Biochemist: What stands out at this site on bacterial holo-[acyl-carrier-protein] synthase?

Structural biologist: An isoleucine on a target helix. Hydrophobic side chains of the 88-residue minibinder gather around it, while a binder arginine hydrogen-bonds to its backbone.

Biochemist: The target sequence is MEITGLGSAIVECPRIGKMIQQYGEIFLIRVYREKELVFCQRRTRALEFFSSFWAAKEAVLNCLGFSGPGVSRTQVEIIMDRQGRPLVQLHGSAKLAAKKLGIADFMISLASCRTHATATVISLPGKAVSSRNRD

The starting binder is MSKKSKKEKEKEKKKFLKELLKKLSEVPEEEVDKFREKLKEAMEKLGIDIGRSDEDEKNLDLDEEKLEELKEMFEEYKEKLEEKIKNR

In silico complex, binder last:
């Protein structure tokens, strides 16, 4: 399997909790998409999930080299499948950046406890089905 | 007078999040994206940066005046979105 890049991030869950307390709706709308909000708020340990999604978004953006003051974390969407595995979907400029880098997919792992959340991401090149077998 | 337990604070956070989700479901996704861009611009003008994991914690020390100004702008934008929903 070919890997085109690696990204990781760690964040303190209380830091995310403080941002939610201070900014409320402003922080939530600035960082998370609607489906992510629905998923996280329904969890017993909602703060850990908010924090792990934050770390995941940052890890993906690091992998893209897509950093700076204007970067929007809502351009990276974390989707939990039915088996509880995290998947990455890109939007807007992040999606275009991934195309420029030849990145077609990501594999991502999340971990958390009450104090920290981490994410590790590897990027994968254009799919053999989409890039090699399609003219 | 009013002391709230840890469980009561978490209950209030859940209610707040439910109200946010209800409002977002009433707005077309394109309008939410425009709202996010305006909010991003407002935060940049106020010097408020939610940061990255490798930045120091100084980004968490907010001037109360700037935070209140941001909240007022946010409520103003929300009222405009609600008016668009009424006009559908």
């Amino acid at each position: 399997m070919e890997i085109t890049g690696l990204g990781s991030a760690i964040v303190e869950c209380p830091r995310i909790g403080k941002m939610i307390q201070q900014y409320g709706e402003i922080f939530l709308i600035r960082v998370y998409r609607e489906k992510e909000l629905v998923f996280c708020q329904r969890r017993t340990r909602a703060l850990e999930f908010f924090s792990s999604f934050w770390a995941a978004k940052e890890a993906v953006l690091n992998c893209l080299g897509f950093s700076g003051p204007g970067v929007s974390r809502t351009q990276v969407e974390i989707i939990m499948d039915r088996q509880g595995r995290p998947l990455v979907q890109l939007h807007g400029s992040a999606k275009l950046a991934a195309k420029k880098l030849g990145i077609a997919d990501f594999m991502i792992s999340l971990a958390s406890c009450r104090t920290h959340a981490t994410a590790t991401v590897i990027s994968l090149p254009g799919k053999a089905v989409s890039s090699r077998n399609r003219d | 007078m009013s002391k709230k337990s840890k469980k009561e604070k978490e209950k209030e956070k859940k209610k707040f999040l439910k109200e946010l989700l209800k409002k977002l479901s009433e707005v077309p996704e394109e309008e939410v994206d425009k709202f996010r861009e305006k909010l991003k611009e407002a935060m940049e003008k106020l010097g408020i940066d939610i940061g990255r994991s490798d930045e120091d914690e100084k980004n968490l020390d907010l001037d109360e005046e700037k935070l209140e100004e941001l909240k007022e702008m946010f409520e103003e934008y929300k009222e405009k979105l609600e008016e668009k929903i009424k006009n559908r």

How firm is the evidence?

Structural biologist: Both the structures and the effects on binding are computed, and neither has been checked by experiment.

Biochemist: Each round alters the working design, the best binder so far. What does I50A do?

Structural biologist: The binder's loop residue Ile50 rests against target Met19 and Trp54, with a backbone hydrogen bond to Arg15. Alanine comes out behind in the prediction. No reliable pose emerges, but a methyl group probably fills too little space.

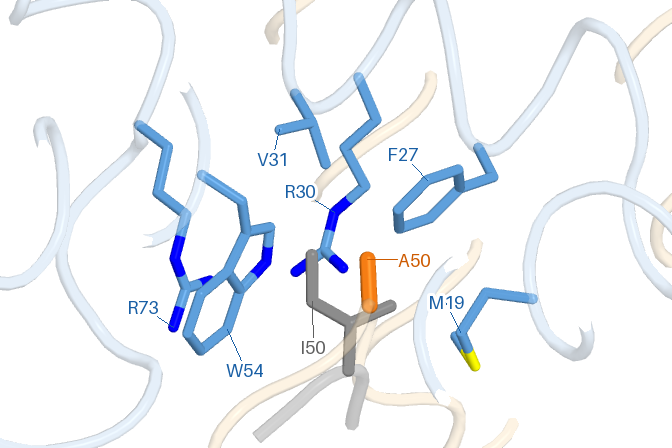
I50A near target Met19 and Trp54, with the old side chain gray, the new one orange and target residues blue. In every panel, a dashed line is a polar contact in that particular model; the discussion ignores those that don't recur across predictions.

Biochemist: And I50E, facing the same partners?

Structural biologist: It is also expected to reduce affinity. Its placement is uncertain; a charge may suit that nonpolar patch poorly.

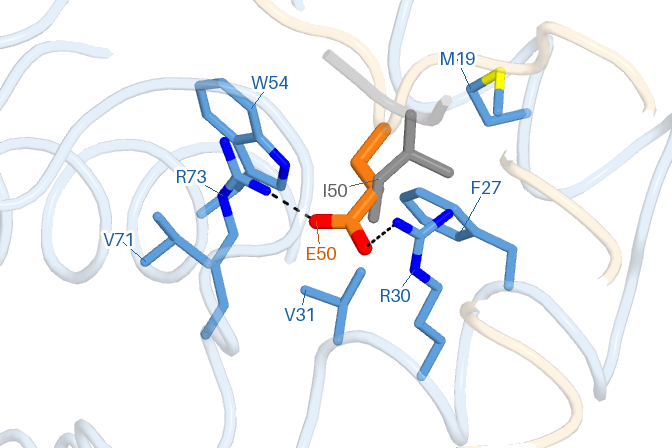
I50E near target Met19, Phe27 and Trp54.

Biochemist: What about F16K with R36E?

Structural biologist: Binder Phe16 touches target Glu25, while Arg36 hydrogen-bonds to the target backbone at Ile29 and Tyr32. The pair falls far behind in the prediction, without a dependable pose. Glutamate cannot donate those bonds, though either change could be responsible.

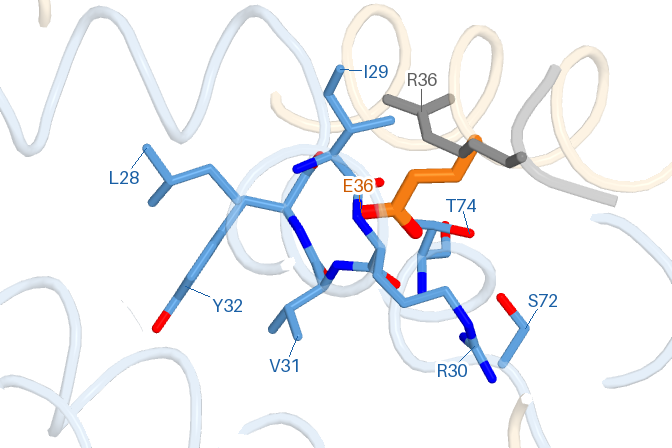
R36E near target Ile29, Tyr32 and Thr74.

Biochemist: How does K78R fare?

Structural biologist: Binder Lys78 forms a salt bridge with target Glu25. Arginine is expected to reduce affinity. The charge is retained, and with no trustworthy pose the cause is unclear.

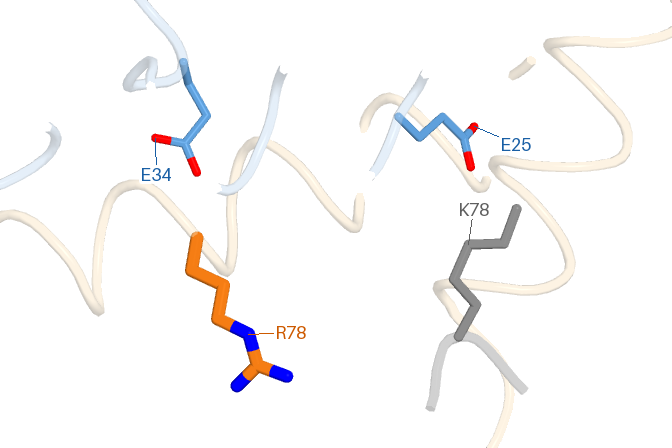
K78R near target Glu25 and Glu34.

Biochemist: And L24F?

Structural biologist: Binder Leu24 sits against target Ile29. Phenylalanine comes out far behind in the prediction. The geometry is unresolved, but the ring may be too bulky.

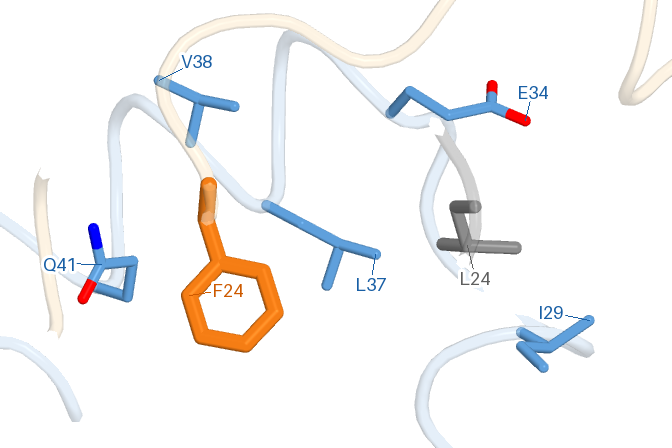
L24F near target Ile29 and Leu37.

Biochemist: What happens with E29D?

Structural biologist: Binder Glu29 pairs with the opposite charge of target Arg33. A large loss of affinity is expected. The shorter acid might not reach, although no firm pose confirms that.

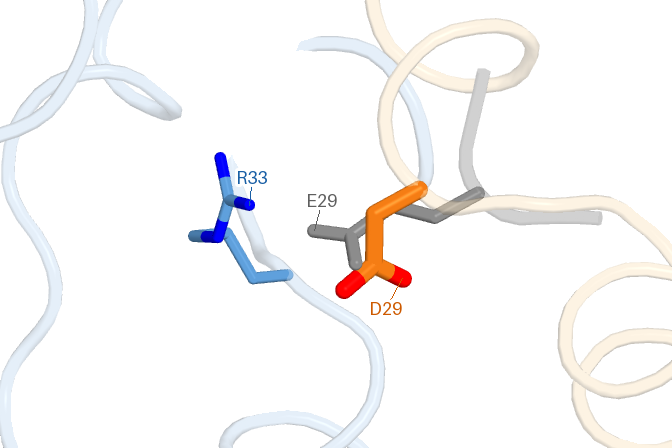
E29D beside target Arg33.

Biochemist: What about L21Q?

Structural biologist: Binder Leu21 covers target Leu37 and Val38. The prediction puts glutamine far behind. It yields no convincing complex; a polar amide presumably matches those hydrophobic partners badly.

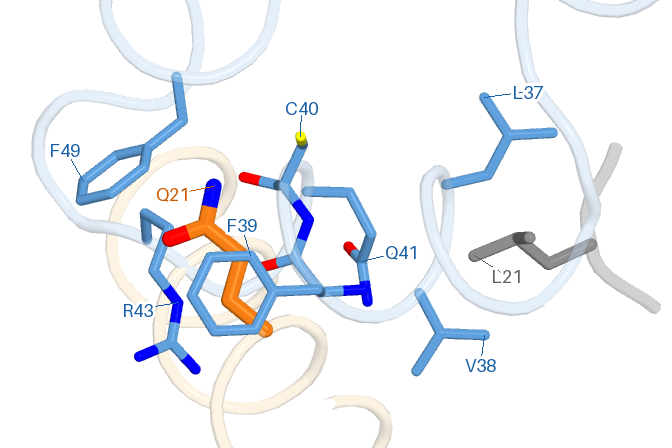
L21Q near target Leu37 and Val38.

Biochemist: And L39F?

Structural biologist: Leu39, on the binder's second helix, meets target Ile26 and Arg30. Phenylalanine is expected to reduce affinity sharply. Crowding is plausible, though the arrangement is uncertain.

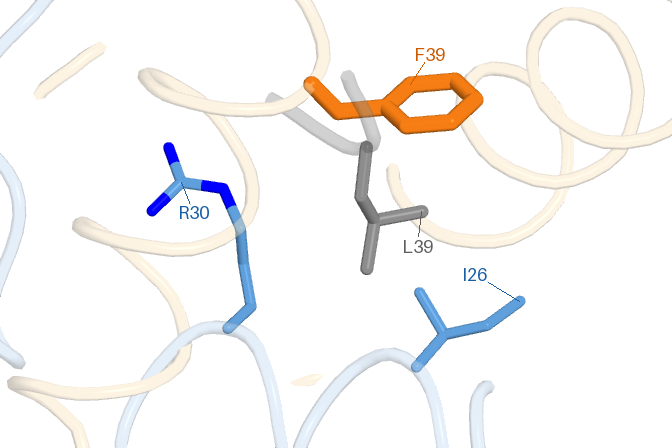
L39F near target Ile26 and Arg30.

Biochemist: How do L20M and S53A do together?

Structural biologist: Binder Leu20 contacts target Glu25 and Ile29, and Ser53 hydrogen-bonds to target Glu58. They come out behind in the prediction, with no settled pose. Losing the hydroxyl may matter, but its effect cannot be separated from methionine's.

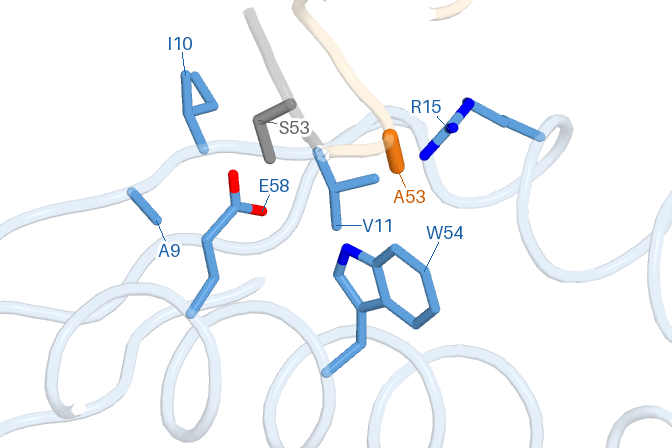
S53A near target Arg15, Trp54 and Glu58.

Biochemist: And L60F with K78F?

Structural biologist: Binder Leu60 touches target Met19, and Lys78 has its bridge to target Glu25. This variant lands far behind in the prediction and cannot be placed reliably. Lost charge pairing, added bulk or both could explain it.

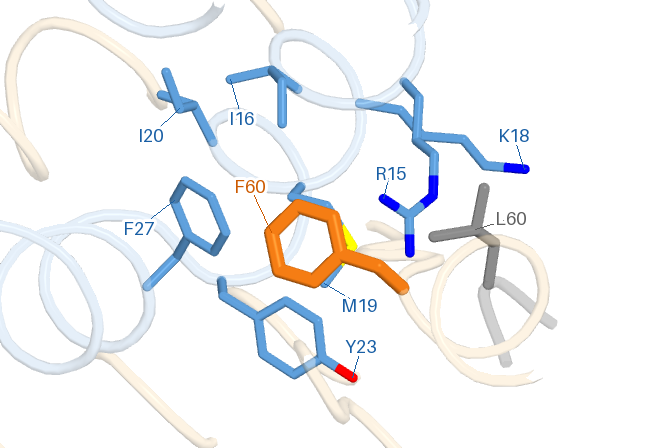
L60F near target Met19 and Tyr23.

Biochemist: What does K13R do?

Structural biologist: Lys13, on the binder's first helix, has no steady partner. Arginine is expected to enhance affinity greatly and enters the working design. It lies against target Ile20, while binder Leu17 gains contact with target Leu37 and Ser53 gains a backbone hydrogen bond to target Arg15. The broad guanidinium group may offer a packing surface that helps seat the helix.

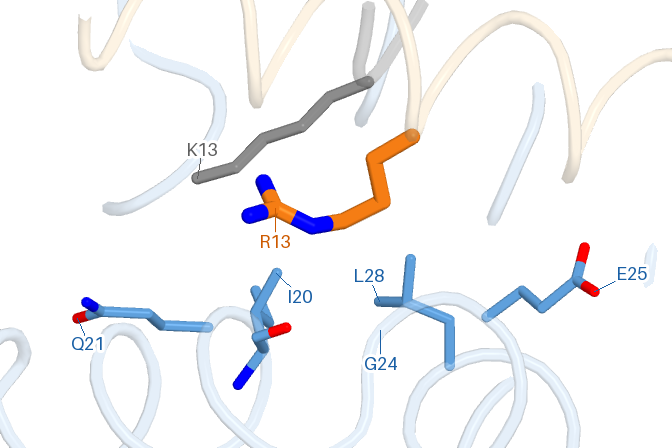
K13R near target Ile20, Gly24 and Leu28.

Biochemist: And F16N?

Structural biologist: Binder Phe16 now only grazes target Glu25. Asparagine comes out ahead in the prediction and is kept. Its contact is equally light, but binder Leu17 now reaches that glutamate too. A small polar group may suit this edge better than an underused ring.

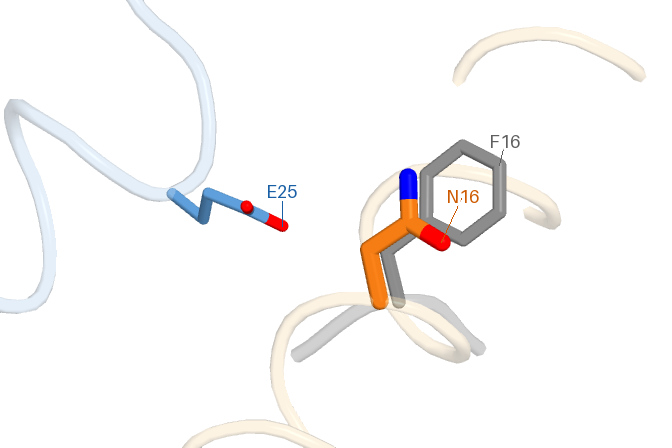
F16N beside target Glu25.

Biochemist: What about R52K with L70F?

Structural biologist: Binder Arg52 leans on target Glu58 and hydrogen-bonds to Asn62; binder Leu70 touches target Tyr23 and Ile26. The prediction leaves the pair far behind. Lysine finds no steady partner, and phenylalanine retains only Ile26. Binder Leu39 and Ile48 also lose target Ile26 and Tyr23, respectively. The ring may disturb its neighbors, but neither change is isolated.

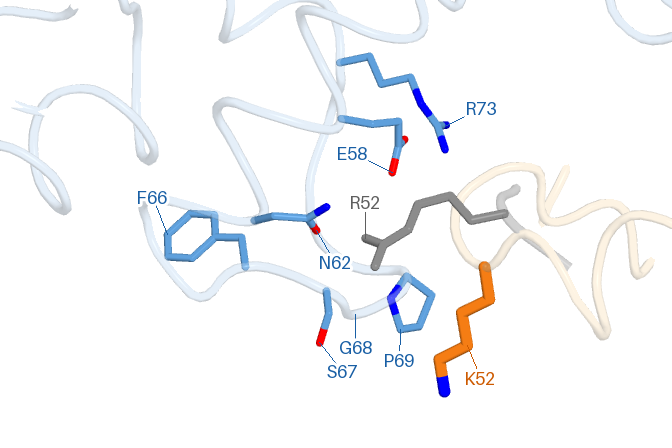
R52K near target Glu58 and Asn62.

Biochemist: How does R36P fare?

Structural biologist: Binder Arg36 bonds to the target backbone at Ile29 and Tyr32 and touches Thr74. Proline is expected to reduce affinity greatly. No clear pose results, but proline cannot donate those bonds and may distort the helix.

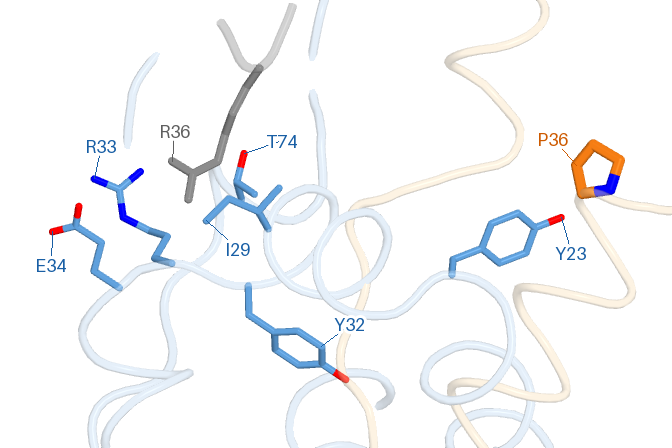
R36P near target Ile29, Tyr32 and Thr74.

Biochemist: And L39I with R52G?

Structural biologist: Binder Leu39 meets target Ile26 and Arg30, while Arg52 meets target Glu58 and Asn62. The pair comes out ahead in the prediction, and both join the working design. Isoleucine keeps only Arg30; glycine brushes target Trp54, Glu58 and Arg73. These sparser contacts don't explain the gain, though glycine might relax the loop.

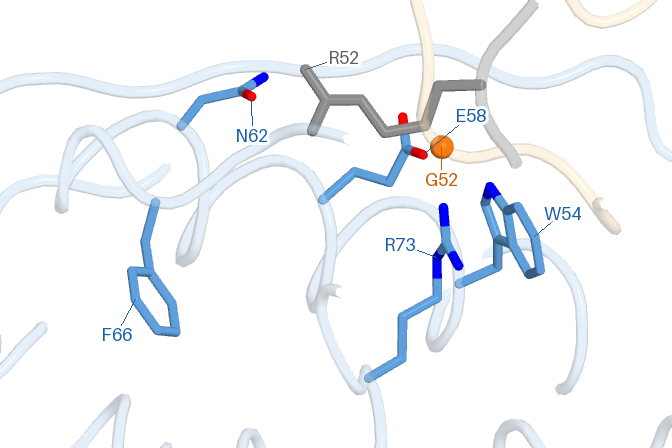
R52G near target Trp54, Glu58 and Arg73.

Biochemist: What happens with L24K?

Structural biologist: Binder Leu24 still rests on target Ile29. Lysine trails far behind in the prediction, without a credible pose. Taken with L24F, this suggests a need for a moderately sized aliphatic side chain.

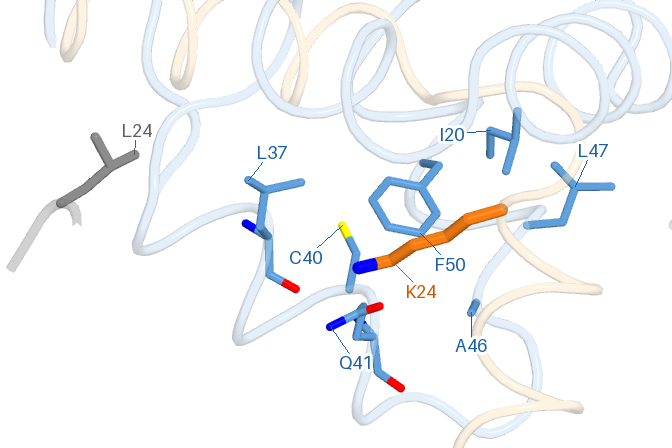
L24K with target Ile20, Leu37 and Gln41.

Biochemist: And L70V?

Structural biologist: Binder Leu70 spans target Tyr23 and Ile26. Valine is expected to reduce affinity. It touches only Ile26, probably being too short for both. Binder Leu17 also loses target Gln41, and Ile39 loses target Arg30.

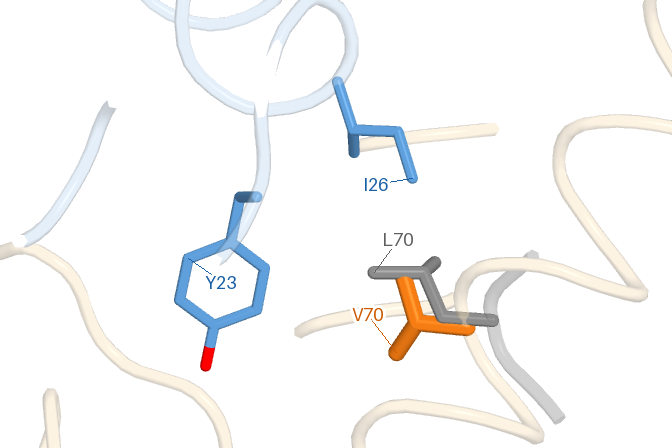
L70V near target Tyr23 and Ile26.

Biochemist: What about M43Y with G52A?

Structural biologist: Binder Met43 lies along target Arg30, and Gly52 skims target Trp54, Glu58 and Arg73. Together the changes come out far behind in the prediction, with the pose undetermined. Tyrosine might crowd the interface, or alanine restrict the loop.

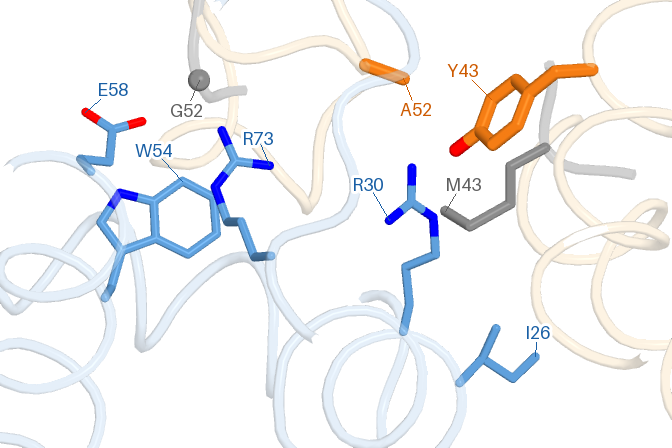
G52A and M43Y with target Arg30, Trp54 and Glu58.

Biochemist: And K9Y?

Structural biologist: Binder Lys9 makes no lasting target contact. Tyrosine comes out about level in the prediction, so lysine stays. The tyrosine hydrogen-bonds to the target backbone at Ile20 and Gln21 and rests against Gln21, but binder Glu29 loses its bridge to target Arg33. The effects may cancel.

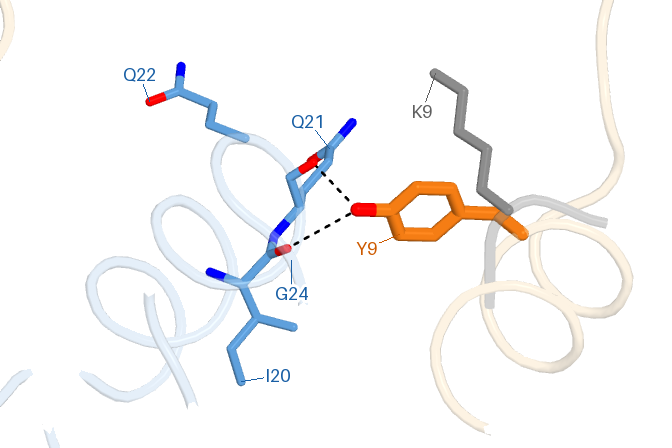
K9Y near target Ile20 and Gln21.

Biochemist: Which design leads overall?

Structural biologist: The one carrying K13R, F16N, L39I and R52G, which has a confidently modeled interface and is far ahead of the start in the prediction: MSKKSKKEKEKERKKNLKELLKKLSEVPEEEVDKFREKIKEAMEKLGIDIGGSDEDEKNLDLDEEKLEELKEMFEEYKEKLEEKIKNR

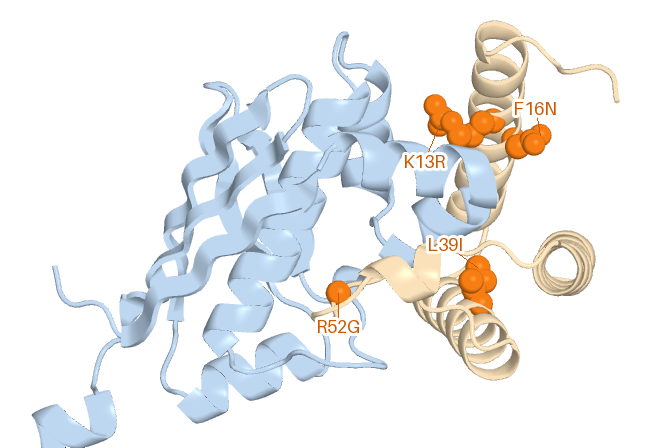
The whole final complex, target pale blue and binder pale orange, with side chains that differ from the start as orange spheres.

Biochemist: So what does this target want from a binder?

Structural biologist: The predictions favor well-fitted aliphatic side chains: binder Leu21 against target Leu37, Leu24 against target Ile29, Leu70 across target Tyr23 and Ile26, and Ile50, which ends up against target Phe27 and Arg30.

Around these, they favor binder Arg13, which in the final model lies over target Ile20, Gly24 and Leu28 and hydrogen-bonds to Gln41. They also favor keeping Arg36 for the target backbone, Glu29 for target Arg33, and lysine over arginine at binder position 78. Small, polar Asn16 suits the binder's edge, while Ile39 and Gly52 are supported only as a pair.

They argue against rings at binder positions 24 and 39, polar or charged replacements at 21, 24 and 50, shorter side chains at 29, 50 and 70, and proline at 36.